Researcher: The target is an MI domain-containing protein from Mesangiospermae, with this sequence: MNGKMAGIMFESVLSSLEDAVNDAPKAPEFLGRIFAKVVMEDMAPLRDIGRLLCEGGEEPGCLRESGLAADVLGNIFETIKLERGDTVLDEIRASSNLPLQDFRPLHPIKSKLDAFF

The starting antibody Fv, numbered sequentially along its heavy (H:) and light (L:) chains, is: VH: EVQLQESGPSLVKPSQTLSLTCSVTGDSNSRGVWSWIRKFPGNKLEYMGYIYGRDKTEYHPSLKSRISITRDTSKNQHYLQLSSVTTEDTATYYCANSYYVYWGEGTLVTVSA VL: DIVLTQSPATLSVTPGDSVSLSCRASQSISDRLHWYQQKSHESPRLLIKYASTLVSGIPSRFSGSGSGTDFTLSINSVETEDFGMYFCQQAKDNPITFGGGTKLEIK

The predicted pose of the binder on its target:
């Protein structure tokens, strides 16, 4: 599957994530593991996944403000840490230039990203 | 430019229900976290509660028995209901959204016999 | 509830002065502190999120620092449009709480 087709598929999955969580509360964890493999297999850079999380959902920003974007990203980091270790995670984070503060909602909505600040 | 506007009665009698509406102009569709905050005489702020995601709410514990925050996404409106008001509920009421830097303009509600 | 204590209650300055406003939390809130400004006859606006992140569109003379329990909002070279009320707000735990405010006024 080429990069454009993968991006379209990821956008479609993200557009339904808020609904999916009602029926499958672990959807952010599963999606985080999938995206982590995409990053670790060098199929897409973390920066592109981060952009999809910030811009995705039913409309731009809705995943950030519900805490789901942060939750997916935290699961990505946790998966990379568990499978490849802290050094690899730190290298991937550094090269991504992701502004992690942009993934945090202003309200005390908990997420997996909290452990990585 | 996006603006938030609170509307509702400026005078409410004790024991009645205070009902306020937050409307958005300049943007036809807005999500995020919608909040109600009030400012008492003397500049004391209280975060009353907020609604997010699929209508999840968090309320200030002191208000939990008499507050309701709801929304109608088709109208791009959010609502506050506060039942059994007393004169201690006299305040300026603001709505806010996590995407917008400015809160609403605020509406003064006086609770008086 | 997490209590935020702002000091001083009032700060009288001349335009051009540099000032610091204090906010202390009753327990550690890490960096989960936001600063708001409310000028006379205006809506409150967000200045700084997460203790130190300047909100887009806010002048660079504003800065924030601190972590844990002690936080500072600094204004380098106060301008006449900066006079008004400043509130800190914690977002570590529910219920969300505010400090009592600092009034910045002209000397």
């Amino acid at each position: 599957m080429n990069g454009k087709m993968a991006g379209i598929m990821f956008e479609s999955v993200l557009s339904s994530l808020e609904d999916a969580v009602n029926d499958a509360p672990k959807a952010p964890e599963f999606l985080g593991r999938i995206f982590a493999k995409v990053v670790m297999e060098d199929m897409a850079p973390l920066r592109d996944i981060g952009r999809l999380l910030c811009e995705g959902g039913e409309e731009p920003g809705c995943l950030r403000e519900s805490g789901l974007a942060a939750d997916v990203l935290g699961n990505i980091f946790e998966t990379i840490k568990l499978e490849r270790g802290d050094t690899v995670l730190d290298e991937i984070r550094a090269s991504s230039n992701l502004p992690l503060q942009d993934f945090r909602p202003l309200h005390p909505i908990k997420s997996k990203l909290d452990a990585f600040f | 430019e996006v603006q938030l506007q609170e509307s509702g009665p400026s005078l409410v009698k004790p024991s009645q229900t205070l009902s306020l509406t937050c409307s958005v102009t300049g943007d036809s569709n807005s999500r995020g976290v919608w909040s109600w905050i009030r400012k008492f005489p003397g500049n004391k702020l209280e975060y009353m509660g907020y609604i997010y995601g699929r209508d999840k709410t968090e309320y200030h514990p002191s208000l939990k028995s008499r507050i309701s925050i709801t929304r109608d996404t088709s109208k791009n409106q959010h609502y506050l209901q506060l039942s059994s008001v007393t004169t201690e509920d006299t305040a300026t009421y603001y709505c806010a959204n996590s995407y917008y830097v400015y809160w609403g303009e605020g509406t003064l509600v006086t609770v008086s016999a | 509830d997490i209590v935020l204590t702002q000091s001083p209650a009032t700060l009288s300055v001349t335009p051009g002065d540099s000032v610091s406003l204090s906010c202390r939390a009753s327990q550690s809130i890490s960096d989960r502190l936001h600063w708001y400004q409310q000028k006379s006859h205006e809506s409150p606006r967000l200045l700084i999120k997460y203790a130190s992140t300047l909100v887009s569109g806010i002048p660079s003379r504003f800065s924030g620092s601190g972590s844990g329990t002690d936080f500072t909002l600094s204004i380098n070279s106060v301008e006449t449009e900066d006079f008004g009320m400043y509130f800190c707000q914690q977002a570590k735990d529910n219920p969300i709480t505010f400090g009592g405010g600092t009034k910045l006024e002209i000397k």

Modeller: All structures and binding outcomes here are computed predictions, not measurements.

Researcher: The first trial is H:Tyr99→Lys + L:Ala91→Ser. The tyrosine, in CDR-H3, hydrogen-bonds to the target's Pro60 backbone and rests against Glu65. The alanine, in CDR-L3, grazes the target's Leu106, His107 and Pro108. Does binding survive intact?

Modeller: No, it is predicted to weaken. L:Ser91 hydrogen-bonds to the target's Leu106 backbone, but H:Lys99 only brushes Glu59 and Cys62. The pose shifts, and H:Ser98 loses its hydrogen bond to Glu65. Losing the ring's contacts may outweigh the new bond, though the replacements cannot be judged separately.

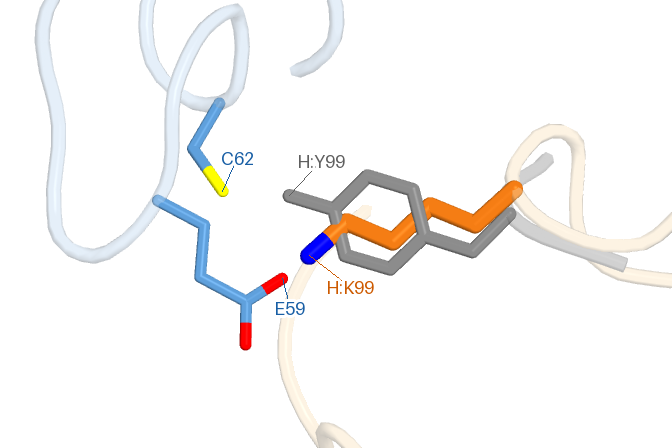
H:Tyr99→Lys near the target's Glu59 and Cys62, with the old binder laid onto the new pose, the old side chain gray, the new one orange and target residues blue. In every panel, a dashed line is a polar contact in that particular model; the discussion ignores those that don't recur across predictions.

Researcher: H:Tyr50, in CDR-H2, lies against the target's His107 and Pro108. Before I put H:Tyr50→Asn on the order sheet, does it hurt binding?

Modeller: Yes, predicted binding suffers. Asparagine hardly reaches His107 and gives up Pro108. A small polar amide probably cannot replace the broad face that tyrosine offers those target rings.

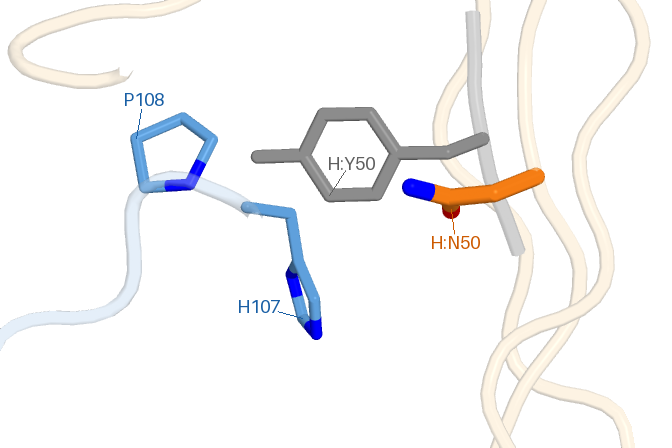
H:Tyr50→Asn beside the target's His107 and Pro108.

Researcher: Next is H:Arg31→Phe + H:Arg54→Ile. H:Arg31, in CDR-H1, forms salt bridges with the target's Glu58 and Glu59 and touches Cys62. H:Arg54, in CDR-H2, pairs with its Asp19 and Glu58. Say whether this hurts or helps.

Modeller: It hurts, by prediction. The phenylalanine finds no lasting partner, and the isoleucine just skims the target's Asn22. Hydrophobic side chains seem poorly suited to replacing the salt bridges on this acidic patch, but neither replacement can be blamed alone.

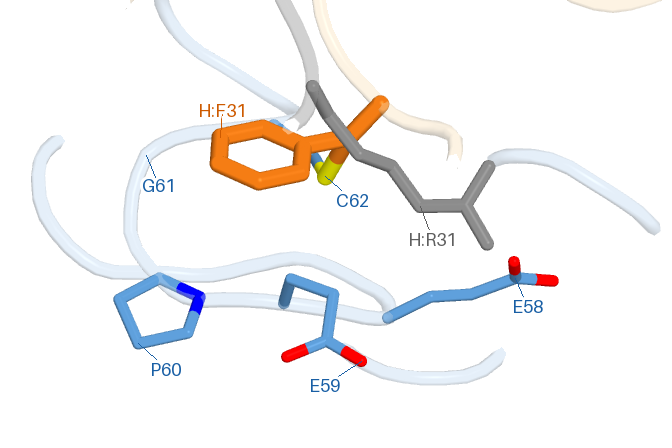
H:Arg31→Phe beside the target's stretch from Glu58 to Cys62.

Researcher: L:Asn94, in CDR-L3, lightly touches the target's Pro108. Would L:Asn94→Tyr bind better or worse than the baseline?

Modeller: Worse, the prediction says. The tyrosine does settle against Pro108, but H:Ser98 loses its hydrogen bond to the target's Glu65. That distant loss might offset the gain, though the contacts give no clear explanation.

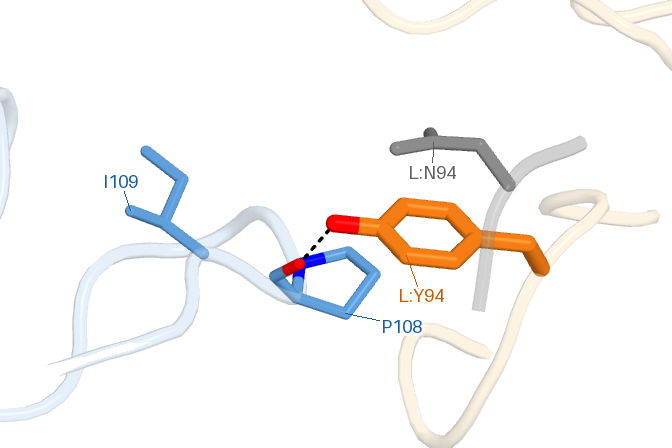
L:Asn94→Tyr near the target's Pro108 and Ile109.

Researcher: Back to H:Tyr50 and its contacts with the target's His107 and Pro108. Hypothetically, would H:Tyr50→Ser make binding worse or better?

Modeller: Far worse in the prediction, with no reliable bound arrangement from which to read contacts. Serine is smaller still than asparagine, so both results suggest that this position needs a large side chain to cover the target's loop.

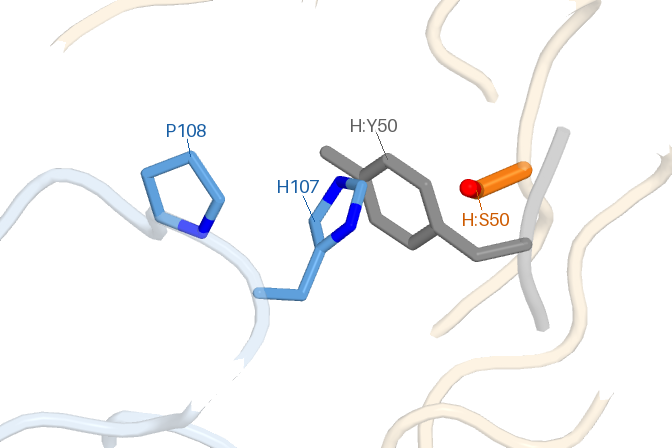
H:Tyr50→Ser with the target's His107 and Pro108.

Researcher: H:Ser35, in CDR-H1, hydrogen-bonds to the target's His107. Can I order H:Ser35→Ile without worrying about losing binding?

Modeller: No, predicted binding drops sharply, and the binder cannot be placed on the target with any certainty. Isoleucine has no hydroxyl to bond with the histidine, and its branched bulk probably crowds the space the histidine occupies.

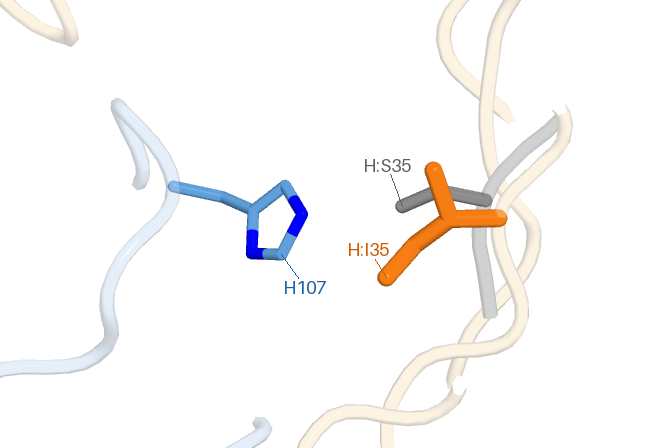
H:Ser35→Ile near the target's His107, with the variant laid onto the earlier design's pose.

Researcher: H:Tyr52, in CDR-H2, leans on the target's Ile109, and L:Ile96, in CDR-L3, on its His107 and Pro108. Does binding survive H:Tyr52→Asp + L:Ile96→Tyr intact?

Modeller: No, it is expected to weaken. H:Asp52 sits near the target's Asp71, a like charge, while L:Tyr96 keeps only Pro108. The pose shifts, and His107 loses both its contact with H:Val33 and its hydrogen bond with H:Ser35. Charge repulsion, disruption around the histidine, or both could be responsible.

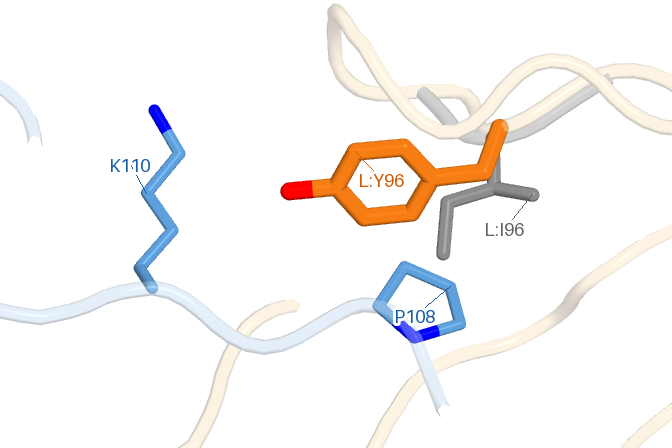
L:Ile96→Tyr near the target's Pro108 and Lys110, with the old binder laid onto the new pose.

Researcher: H:Asn29, in CDR-H1, hydrogen-bonds to the target's Glu59, and L:Thr53, in CDR-L2, grazes its Gln101. Before I order H:Asn29→Met + L:Thr53→Val, does it hurt binding?

Modeller: No, it is essentially neutral in the prediction, so the baseline stays. The methionine lies along Glu59, and the valine makes no persistent contact. Both original contacts may be peripheral enough to give up cheaply.

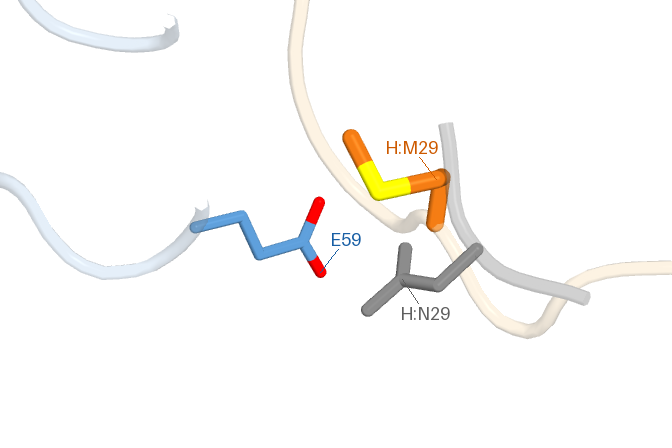
H:Asn29→Met beside the target's Glu59.

Researcher: H:Asn29→Leu, on its own, replaces that same partner of the target's Glu59. Say whether it hurts or helps.

Modeller: Neither: predicted binding is about the same, and the baseline stands. Leucine holds no steady contact with the target, which suggests that the asparagine's hydrogen bond contributes little. Water often competes effectively for such bonds when they are exposed.

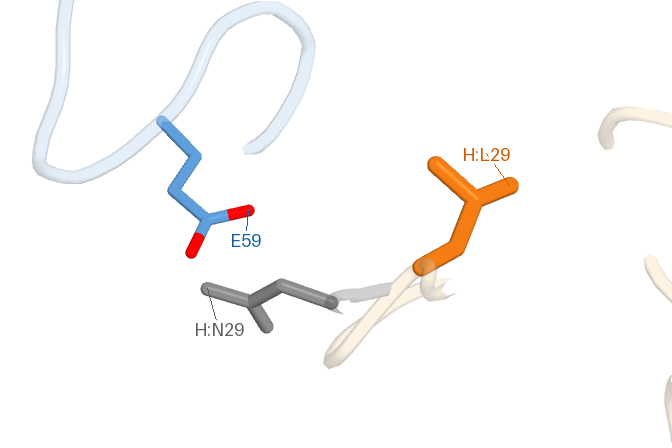
H:Asn29→Leu near the target's Glu59.

Researcher: H:Gly53, in CDR-H2, makes only glancing contact with the target's Glu18 and Ser66. Would H:Gly53→Tyr bind better or worse than the baseline?

Modeller: Better, as modelled, and it becomes the baseline. The ring nestles against the target's Val21, Ser66 and Leu68, probably covering a partly hydrophobic helical surface that glycine leaves bare. The pose shifts, adding hydrogen bonds from H:Ser30 to Asp19 and from the H:Gly32 backbone to Glu18. The H:Arg54 salt bridge to Asp19 and the H:Ser98 bond to Glu65 are lost, so that last bond appears dispensable.

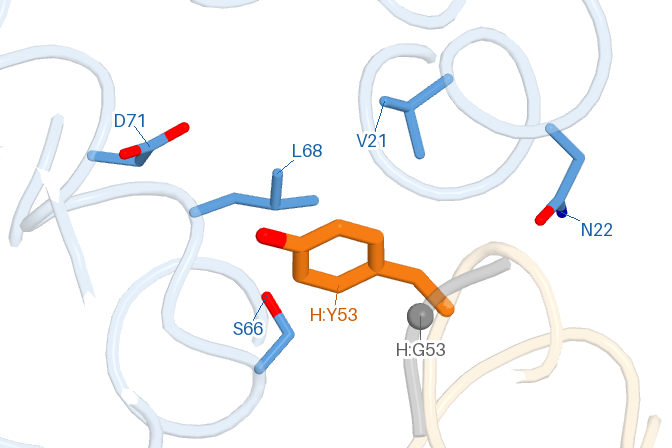
H:Gly53→Tyr among the target's Val21, Asn22, Ser66, Leu68 and Asp71, with the old binder laid onto the new pose.

Researcher: In this baseline, H:Arg31 lies against the target's Glu18, Asp19 and Glu58, forming a salt bridge with Glu58. Hypothetically, would H:Arg31→Gly make binding worse or better?

Modeller: Better, by prediction, and it joins H:Tyr53 in the baseline. The glycine's backbone hydrogen-bonds to the target's Glu58. H:Ser30 switches its bond from Asp19 to Glu58, and H:Asn29 comes to rest against Glu59. Removing the side chain probably lets the loop fit closer, which the bulky phenylalanine in the earlier pair would not encourage.

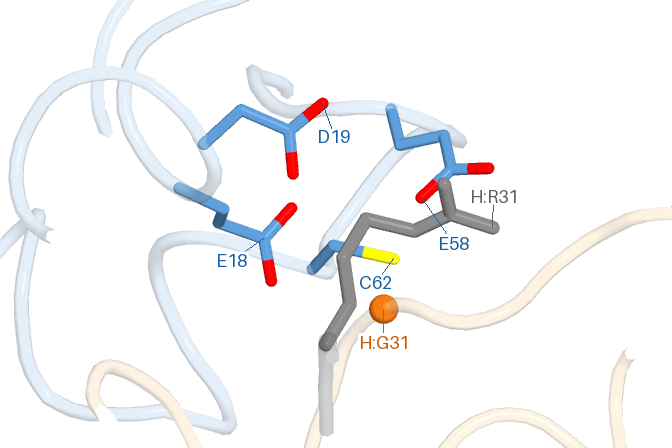
H:Arg31→Gly near the target's Glu18, Asp19, Glu58 and Cys62.

Researcher: H:Tyr53 now covers the target's Val21, Ser66 and Leu68. Can I order H:Tyr53→Ser without worrying about losing binding?

Modeller: No, binding is predicted to drop. Serine keeps only Leu68, and the H:Ser30 bond to the target's Glu58 disappears. New polar contacts, including a salt bridge from H:Arg54 to Asp71, apparently do not compensate for the surface left uncovered.

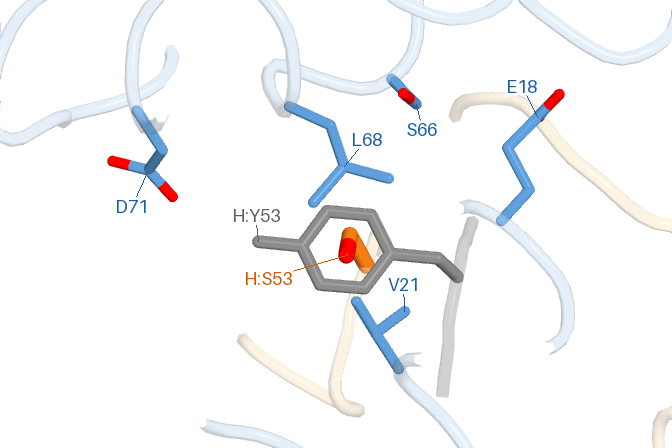
H:Tyr53→Ser near the target's Val21, Ser66 and Leu68.

Researcher: H:Asn29 rests against the target's Glu59, and H:Tyr53 against its Val21, Ser66 and Leu68. Does binding survive H:Asn29→Gly + H:Tyr53→Leu intact?

Modeller: No, computed binding weakens. The glycine scarcely meets Glu59. The leucine touches the target's Glu18, Ser66 and Leu68 but misses Val21, and hydrogen bonds to Glu18, Asn22 and Glu58 are lost elsewhere. Leucine may lack the ring's reach, although the glycine could also contribute.

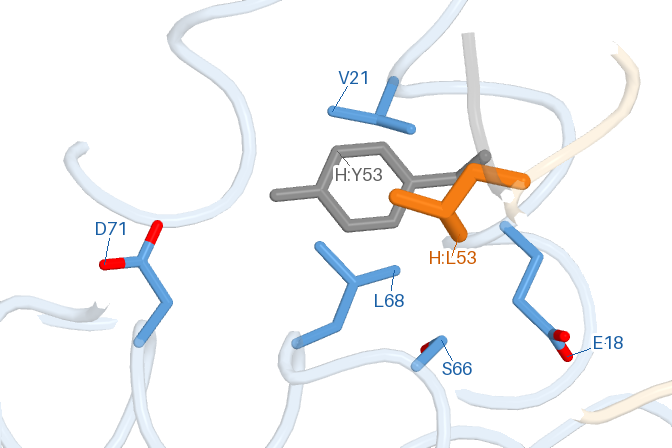
H:Tyr53→Leu among the target's Glu18, Val21, Ser66 and Leu68.

Researcher: Neither H:Tyr100, in CDR-H3, nor L:Val55, in CDR-L2, keeps any regular contact with the target. Before I put H:Tyr100→Arg + L:Val55→Leu on the order sheet, does it hurt binding?

Modeller: No, it is predicted to help, and both replacements enter the baseline. The arginine forms a salt bridge with the target's Glu59. The leucine stays clear of the target, while H:Val101 gains contact with Leu106. Charge pairing is a plausible reason, but an indirect effect of the leucine cannot be excluded.

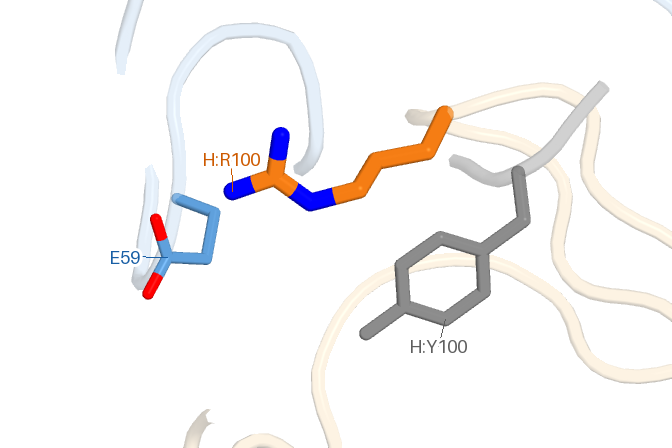
H:Tyr100→Arg beside the target's Glu59.

Researcher: L:Tyr50, in CDR-L2, lies against the target's Arg104 and hydrogen-bonds to its Pro105 backbone. Say whether L:Tyr50→Leu hurts or helps.

Modeller: It hurts badly in the prediction. Leucine touches the target's Leu106 instead, and the H:Arg100 salt bridge to Glu59 is lost, although L:Asn94 gains a hold on Pro108. Tyrosine probably suits this spot because it offers both a flat face for the arginine and a hydroxyl for the backbone. Leucine has neither.

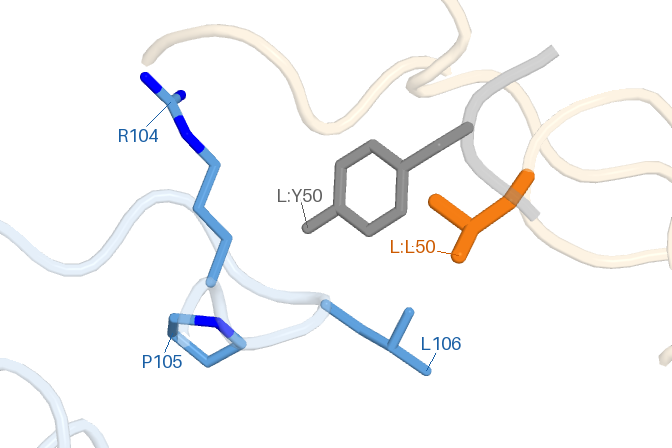
L:Tyr50→Leu beside the target's Arg104, Pro105 and Leu106.

Researcher: Which design comes out best overall?

Modeller: The one carrying H:Arg31→Gly + H:Gly53→Tyr + H:Tyr100→Arg + L:Val55→Leu. It is predicted to bind far better than the start, with a confidently modelled interface. Its sequence is: VH: EVQLQESGPSLVKPSQTLSLTCSVTGDSNSGGVWSWIRKFPGNKLEYMGYIYYRDKTEYHPSLKSRISITRDTSKNQHYLQLSSVTTEDTATYYCANSYRVYWGEGTLVTVSA VL: DIVLTQSPATLSVTPGDSVSLSCRASQSISDRLHWYQQKSHESPRLLIKYASTLLSGIPSRFSGSGSGTDFTLSINSVETEDFGMYFCQQAKDNPITFGGGTKLEIK

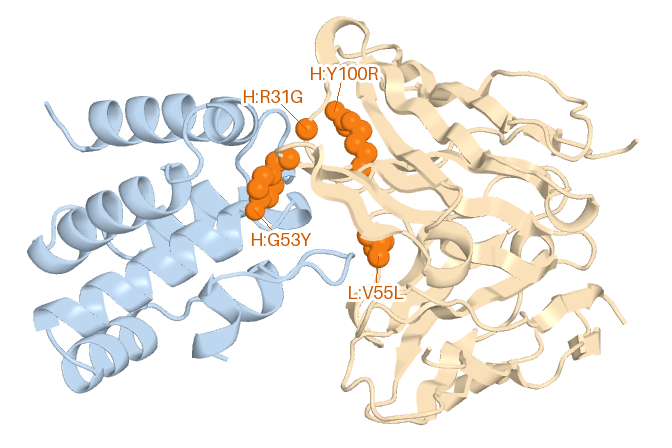
The whole final complex, with the target pale blue, the binder pale orange and side chains that differ from the start as orange spheres.

Researcher: What does this target want from a binder?

Modeller: The predictions favor a close grip on the target's loop from Arg104 to Ile109. Its His107 is held by a small hydroxyl side chain at H:Ser35 and an aromatic ring at H:Tyr50, with H:Tyr47 and L:Ile96 alongside. L:Tyr50 supplies a ring and a hydrogen bond for Arg104 and Pro105.

They also favor a large aromatic at H:Tyr53, spanning the target's Val21, Ser66 and Leu68. On the acidic loop, they favor H:Gly31 bringing its backbone to Glu58, and probably a positive charge at H:Arg100 for Glu59. H:Asn29 appears tolerant, at least in the starting pose.

The predictions argue against isoleucine in place of H:Ser35 and against shrinking H:Tyr50, H:Tyr53 or L:Tyr50. On the weaker evidence of paired replacements, they also discourage swapping both CDR-H1 and CDR-H2 arginines for hydrophobic residues, removing the H:Tyr99 ring, or placing an acid near the target's Asp71.